How can a nanobody's loops fit a surface that mixes charged side chains with aromatic and aliphatic ones, covering the greasy parts without stranding polar groups away from water? That is the problem posed by this site on PAI 1, the protease synthase and sporulation negative regulatory protein from Bacillota. All structures and outcomes here are predictions, and none rests on measured binding.

Target: MNLVFKKITTDDIAKLQQIAKDTFRETFGHHNTDAELAAYFNTAFSHETLTKEVLNPESQHYFAILDGTIAGYLKLNQGAAQTEQELENAFEVQRIYVLQAFQGQGLGKFLFEKALQLACETDCEWVWLGVWDQNYKAQRFYAKYQFERFGEHQFPVADKVDTDWLLRRSVASLQAQFGNK

Starting nanobody: QVQLQESGGGLVQAGGSLRLSCAASGRTYRPELMGWFRQAPGKEREFVAAVIWSVGVPYYADSVKGRFTISRDNAKNTVFLQMNSLKPEDTAVYYCAGASNPFNPAKERYYFYWGKGTQVTVSS

Folding the sequences together gives this model.
Amino acid sequence: MNLVFKKITTDDIAKLQQIAKDTFRETFGHHNTDAELAAYFNTAFSHETLTKEVLNPESQHYFAILDGTIAGYLKLNQGAAQTEQELENAFEVQRIYVLQAFQGQGLGKFLFEKALQLACETDCEWVWLGVWDQNYKAQRFYAKYQFERFGEHQFPVADKVDTDWLLRRSVASLQAQFGNK
Amino acid sequence: QVQLQESGGGLVQAGGSLRLSCAASGRTYRPELMGWFRQAPGKEREFVAAVIWSVGVPYYADSVKGRFTISRDNAKNTVFLQMNSLKPEDTAVYYCAGASNPFNPAKERYYFYWGKGTQVTVSS
Repeated sequence: MNLVFKKITTDDIAKLQQIAKDTFRETFGHHNTDAELAAYFNTAFSHETLTKEVLNPESQHYFAILDGTIAGYLKLNQGAAQTEQELENAFEVQRIYVLQAFQGQGLGKFLFEKALQLACETDCEWVWLGVWDQNYKAQRFYAKYQFERFGEHQFPVADKVDTDWLLRRSVASLQAQFGNK
Repeated sequence: QVQLQESGGGLVQAGGSLRLSCAASGRTYRPELMGWFRQAPGKEREFVAAVIWSVGVPYYADSVKGRFTISRDNAKNTVFLQMNSLKPEDTAVYYCAGASNPFNPAKERYYFYWGKGTQVTVSS
């Protein structure tokens, strides 16, 4: 098993677009019509939007490549690129997705541990992420990495309100655990 | 909750310009899609413009393309609508709106956060 962590550049926008659409359809397609997905893809995952995201120096994007196939991707943010500004000096794990065909092979753990390693290489005080309050599997996963709830965010989706828990862990504690800075 | 406050409306002569502002406040979460809708008396509310917050990518209704420009402040929770070459048919109450997801910027049903509106009146 050859598993590669590759930084995404502007040469990779078409590939990033494809996996972003595919993982979004797999994760959220049950709740959306084909027309709704197409509209979302033409806005959030348009070539122009993704190019601007990749060029933003406060964001980083990576592929997980298994045996030559792009199997997942990761988006990390700092500064003004973060989706929430509640923590000072923080590092956000915004997107972590694995194609359904490649799930159950440790790729989510691989990507998350790479994200934590990258956070340890920064001067940030915190690593944080959001997780849906009913995603109990993901909550248990993050608890194993000693992430703790520090807040929540409610957002409307169509005619209902979803809640994300905001979870964090100190970079200092990660550095002590993994032997980095 | 996200709270939206518009400002900058008023009375202007045809051919003139106005700049509307919309400040988002409350929680630290900001809507990923921010936009403007308008409603003239006796008419349905209609899409004007929207921007994807994180990247600044804009969308416009055909009726305002080339005349209106939407933008956002880089580190602030403020969206602007620069309205140039105003016409009497631009007279309306202008509403700032926000959505968590940019499913379709032109469809008001996807916007859940709404300001109270600001009046724009264009005299001939």

Numbering runs sequentially along each chain, without an antibody scheme. Replacements are in the binder, and the residues they contact are the target's. Each mutant is built on and compared with the reference, the best design so far.

## Mutant 1

Q: Glu32 (CDR1) and Ala106 (CDR3) have no lasting target contacts. Would the E32Q, A106S mutant bind less well than the starting design?

A: No, it is predicted to bind better and becomes the reference. Gln32 grazes Thr83, while Ser106 stays clear. Shedding a negative charge near the target's acidic loop may help, though neither replacement is tested alone.

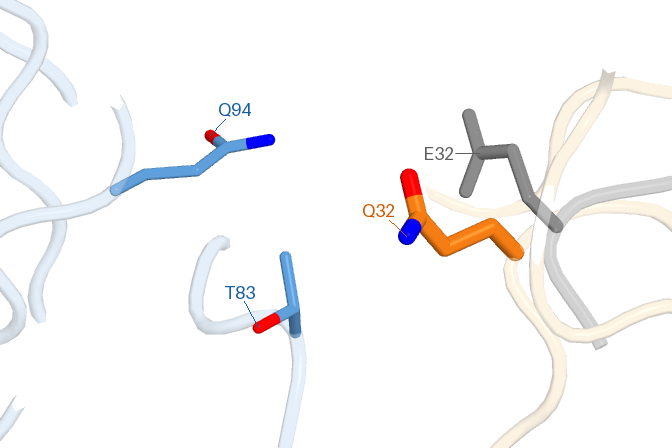
E32Q near target Thr83 and Gln94, with the old side chain gray, the new one orange and target residues blue. Throughout, dashed lines are the polar contacts of just the one model drawn; only those that persist from model to model count as bonds in the text.

## Mutant 2

Q: Arg30 (CDR1) brushes Ala80, Thr83 and Gln85, and Phe112 (CDR3) rests on Pro156. What is the predicted effect of R30A and F112P on binding?

A: None. The reference stays. Ala30 loses the light contacts and Pro112 still meets Pro156, suggesting that neither large side chain is essential.

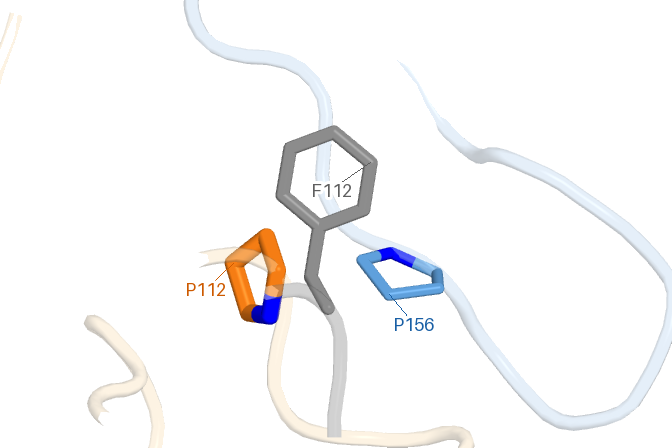
F112P beside target Pro156.

## Mutant 3

Q: Gln32 grazes Thr83. In CDR3, Asn101 brushes Tyr40, while Pro102 lies against Tyr40 and makes a backbone hydrogen bond to Thr43. Are Q32K, N101G and P102L bad news for binding?

A: No, predicted binding rises, and all three carry forward. Lys32 and Gly101 make no steady contact, but Leu102 covers Thr43 and Ala44. Binder Tyr59 gains a hydrogen bond to the Asn42 backbone, while binder Phe103 loses its backbone bond with Tyr40. Leucine may suit these small helix residues, although the credit cannot be divided.

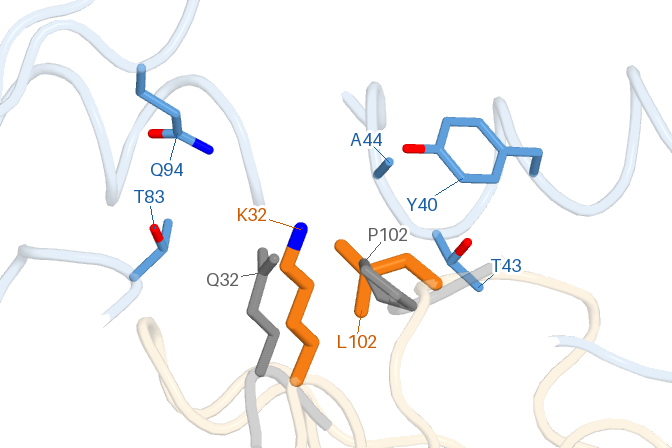
P102L and Q32K with target Tyr40, Thr43, Ala44, Thr83 and Gln94.

## Mutant 4

Q: Val55 (CDR2) leans on Lys52 and Glu53. In CDR3, Tyr110 meets Ala158 and Phe112 meets Pro156. Is the nanobody a worse binder after V55I, Y110N and F112L?

A: Yes, it is predicted to be far worse, and the reference stays. No reliable binding geometry emerges, so contacts cannot identify the cause.

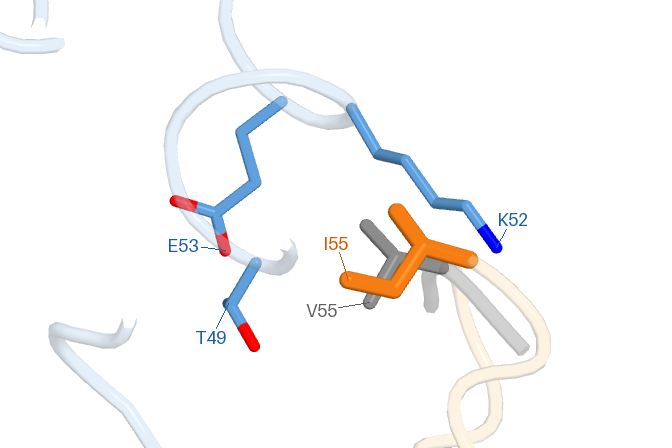
V55I with target Thr49, Lys52 and Glu53.

## Mutant 5

Q: Lys32 has no steady partner, and Phe103 (CDR3) sits against Tyr40 and Val157. Weaker or stronger: the binder with K32Q and F103W?

A: Much stronger in the prediction, and this becomes the reference. Trp103 keeps both contacts, adds the target's Phe24, Asn32 and Glu36, and restores the backbone bond with Tyr40. Binder Gln32 only skims Thr83 and Gln94. The larger indole probably fills this partly aromatic pocket better, though its effect is not isolated.

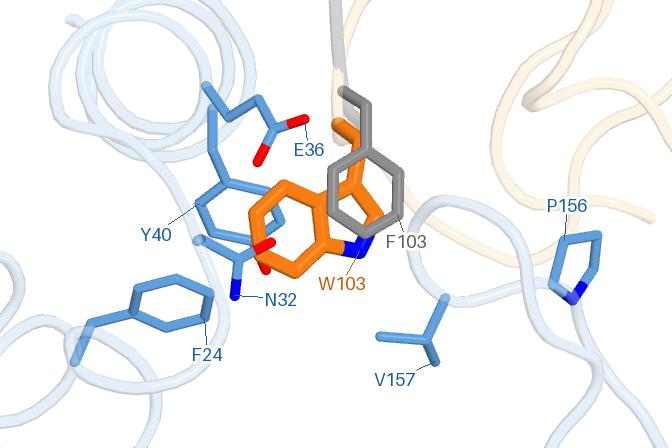
F103W among target Phe24, Asn32, Glu36, Tyr40, Pro156 and Val157.

## Mutant 6

Q: In CDR3, Ser100 touches Phe155, and Leu102 covers Thr43 and Ala44. Would the S100K, L102F mutant bind less well than the reference?

A: Yes, far less well by prediction, so it is dropped. Yet Lys100 gains a salt bridge with Glu84, a hydrogen bond to the Thr83 backbone and contact with His153, while Phe102 adds Tyr40. These contacts do not explain the decline. Loop crowding or the cost of partly burying lysine might.

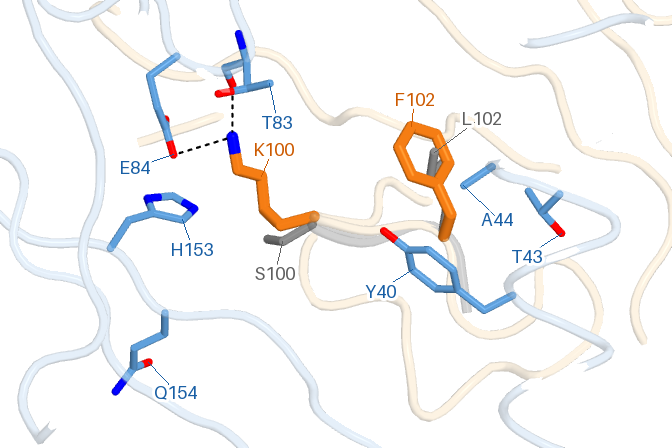
L102F and S100K with target Tyr40, Thr43, Ala44, Thr83, Glu84 and His153.

## Mutant 7

Q: Tyr29 (CDR1) lies on Glu84 and His153. In CDR2, Ser54 skims Glu53 and Asn56, while Tyr59 rests on Thr43 and hydrogen-bonds to the backbone of Asn42 and Thr43. What is the predicted effect of Y29H, S54D and Y59H?

A: None. The reference stands. His29 gains a hydrogen bond to Glu84 and contact with Phe155. However, Asp54 brings like charge near Glu53, His59 loses the hydrogen bonds, and binder Trp103 leaves Val157. Gains and losses may cancel.

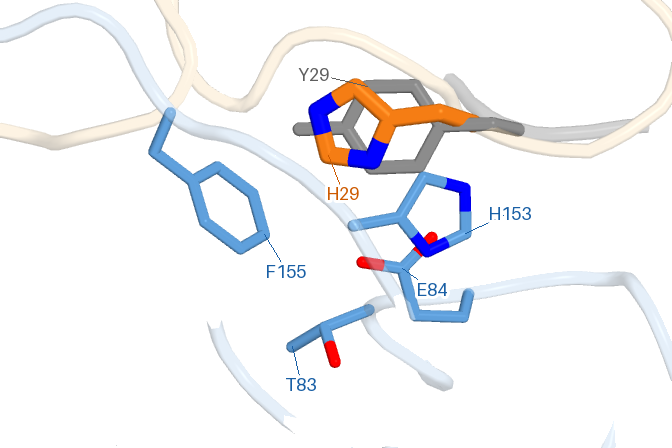
Y29H with target Thr83, Glu84, His153 and Phe155.

## Mutant 8

Q: Arg30 brushes Ala80, Thr83 and Gln85, Val57 (CDR2) lies against Glu48 and Lys52, and Ser100 touches Phe155. Are R30V, V57K and S100A bad news for binding?

A: Yes, predicted binding suffers badly, and the reference is kept. The mutant has no dependable placement. Since position 30 tolerated alanine, suspicion leans toward the other two, perhaps repulsion between Lys57 and target Lys52.

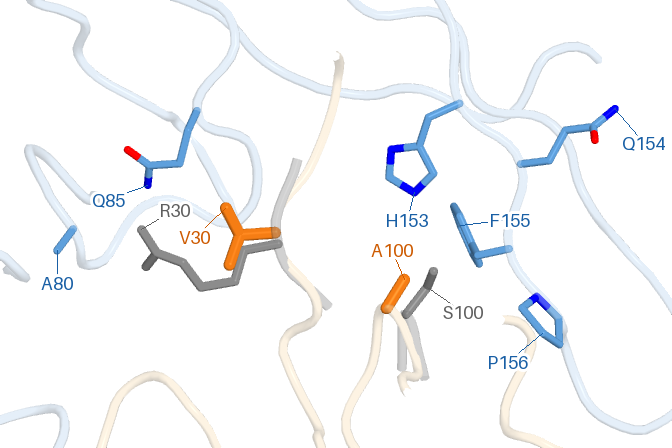
S100A and R30V laid onto the reference's pose, near target Ala80, Gln85, His153 and Phe155.

## Mutant 9

Q: Ser54 skims Glu53 and Asn56, and Tyr110 rests on Ala158. Is the nanobody a worse binder after S54T and Y110K?

A: Yes, it is predicted to bind worse and is set aside. Thr54 meets Ala81, and Lys110 finds no partner. Binder Trp103 leaves Val157 and switches its backbone bond from Tyr40 to Thr43, while binder Pro105 leaves Thr43. Tyrosine's ring may help seat CDR3, which would also fit mutant 4.

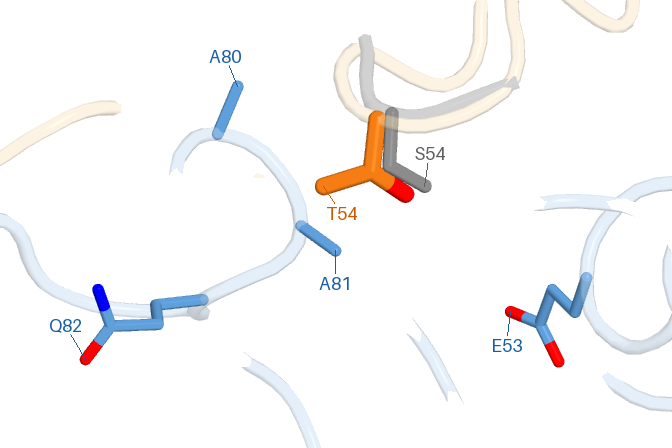
S54T with target Glu53, Ala80, Ala81 and Gln82.

## Mutant 10

Q: Leu102 covers Thr43 and Ala44, and Trp103 fills the pocket around Tyr40. Weaker or stronger: the binder with L102Y and W103G?

A: Much weaker by prediction, so the reference holds. Tyr102 lies on Tyr40 and Ala44, while Gly103 makes only a backbone bond to Thr43. A ring next door apparently cannot make up for the missing indole.

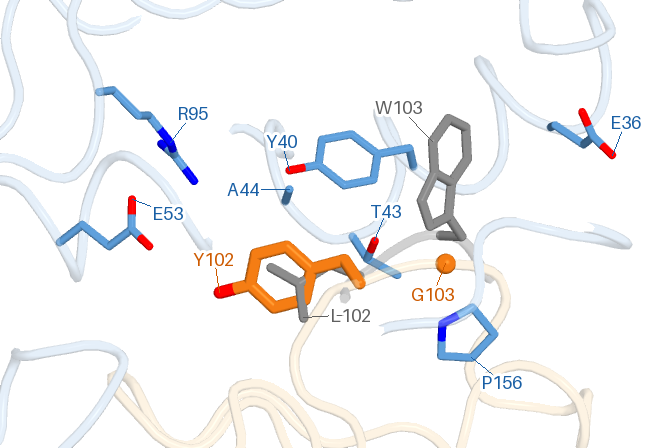
W103G and L102Y near target Glu36, Tyr40, Thr43, Ala44 and Pro156.

## Mutant 11

Q: Ser100 touches Phe155, and Arg109 (CDR3) forms salt bridges with Glu36 and Asp159. Would the S100L, R109T mutant bind less well than the reference?

A: Yes, it is predicted to bind less well and is not kept. Leu100 shifts to Gln154 and Pro156, and Thr109 loses contact. Binder Trp103 gains Ala158 and a hydrogen bond to the Pro156 backbone, but these probably do not repay the two lost salt bridges.

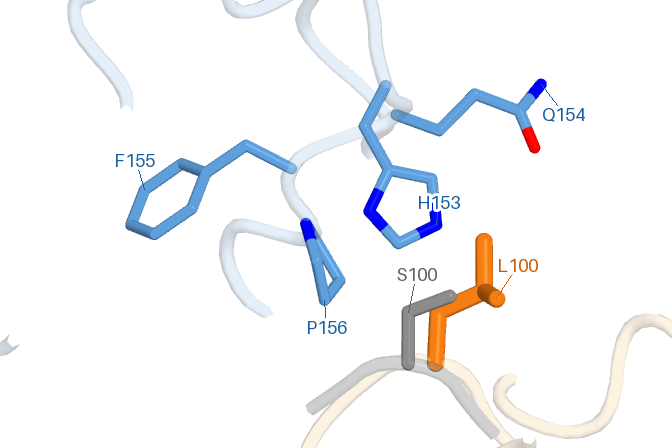
S100L with target His153, Gln154, Phe155 and Pro156.

## Mutant 12

Q: Val55 leans on Lys52 and Glu53, and Trp103 spans the pocket from Phe24 to Val157. What is the predicted effect of V55T and W103Y?

A: Decline. It is a large one, and the reference remains. Thr55 keeps only Lys52. Tyr103 contacts Tyr40 alone within the pocket, and its backbone bonds to Thr43. A single ring seems to fill this space less completely, though V55T may share the blame.

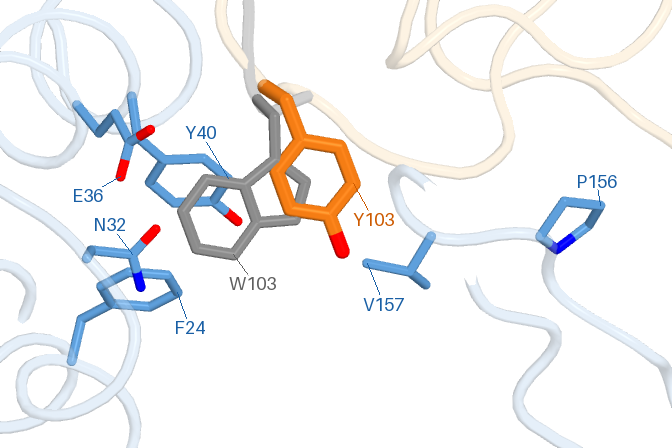
W103Y with target Phe24, Asn32, Glu36, Tyr40, Pro156 and Val157.

## Mutant 13

Q: Gln32 skims Thr83 and Gln94, and Pro105 (CDR3) sits on Thr43. Are Q32N and P105L bad news for binding?

A: Yes, predicted binding falls sharply, and both are discarded. No trustworthy complex emerges. Proline's rigid ring may shape CDR3, but there are no contacts to confirm this.

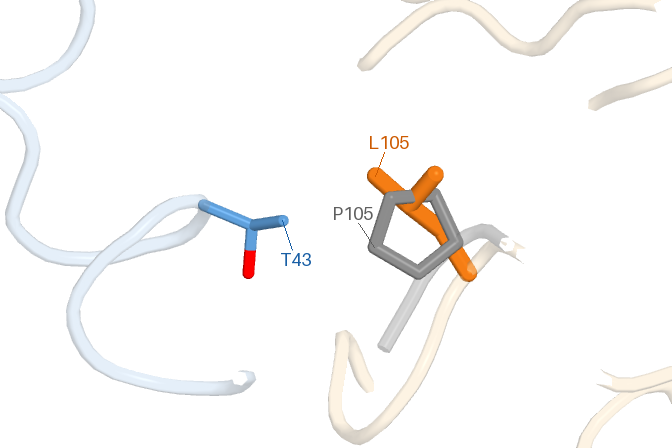
P105L beside target Thr43.

## Mutant 14

Q: Thr28 (CDR1) touches Gln85 and Glu86 and hydrogen-bonds to their backbone. Tyr59 bonds likewise to Asn42 and Thr43, and Arg109 pairs with Glu36 and Asp159. Is the nanobody a worse binder after T28I, Y59L and R109Y?

A: Yes, far worse in the prediction, leaving the reference unchanged. Ile28 touches Glu86, Leu59 grazes Thr43, Tyr109 lies on Ala158, and binder Tyr110 gains Val157. Those hydrogen bonds and salt bridges all vanish, and nonpolar contact appears a poor substitute.

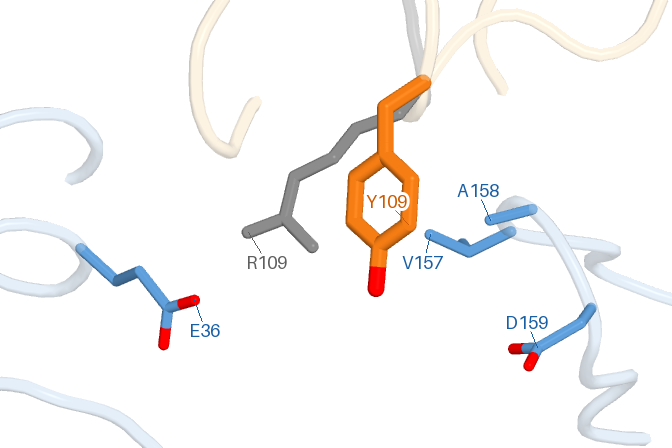
R109Y with target Glu36, Val157, Ala158 and Asp159.

## Mutant 15

Q: Gln32 skims Thr83 and Gln94, and Trp103 occupies the Tyr40 pocket. Weaker or stronger: the binder with Q32Y and W103T?

A: It is predicted to be much weaker and is dropped. Tyr32 brushes Ala44, and Thr103 makes only a backbone bond to Thr43. Binder Tyr29, Tyr59 and Leu102 lose His153, Asn42 and Thr43, respectively. An emptied pocket plausibly loosens the wider interface.

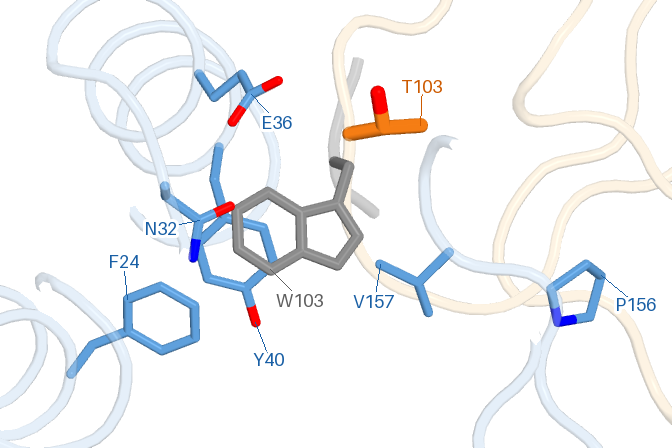
W103T with target Phe24, Asn32, Glu36, Tyr40, Pro156 and Val157.

## What the target wants

The best design is mutant 5, which carries E32Q, N101G, P102L, F103W and A106S. It has a confidently modelled interface and is predicted to bind far better than the start.

Final nanobody: QVQLQESGGGLVQAGGSLRLSCAASGRTYRPQLMGWFRQAPGKEREFVAAVIWSVGVPYYADSVKGRFTISRDNAKNTVFLQMNSLKPEDTAVYYCAGASGLWNPSKERYYFYWGKGTQVTVSS

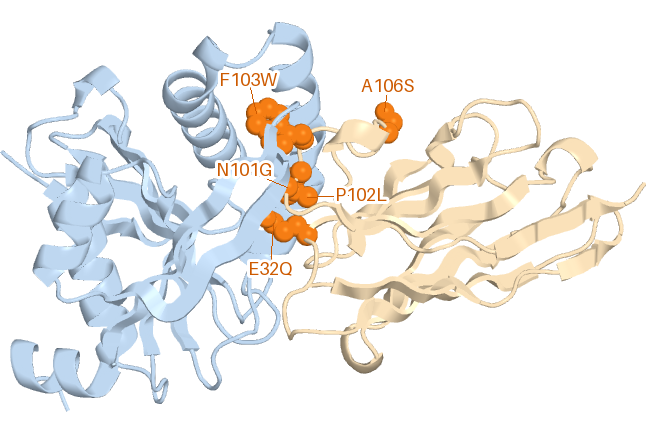
The final complex, with the target pale blue, the binder pale orange and side chains that differ from the start as orange spheres.

The predictions favor an interface centered on CDR3, although every replacement was tested in company. Binder Trp103 fills the pocket lined by the target's Phe24, Asn32, Glu36, Tyr40 and Val157. Around it, they favor aliphatic Leu102 and rigid Pro105 against Thr43, small Ser100 at Phe155, aromatic Tyr110 at Ala158, and positive Arg109 between Glu36 and Asp159.

Outside CDR3, the favored design has compact valines at 55 and 57 against target Lys52, and hydroxyl-bearing Thr28 and Tyr59 bonding to the target's backbone. Binder positions 29, 30 and 112 appear more forgiving. The predictions argue against shrinking residue 103, putting a bulky residue at 100 or an aromatic one at 102, removing the charge at 109, or trading several polar contacts for greasy ones.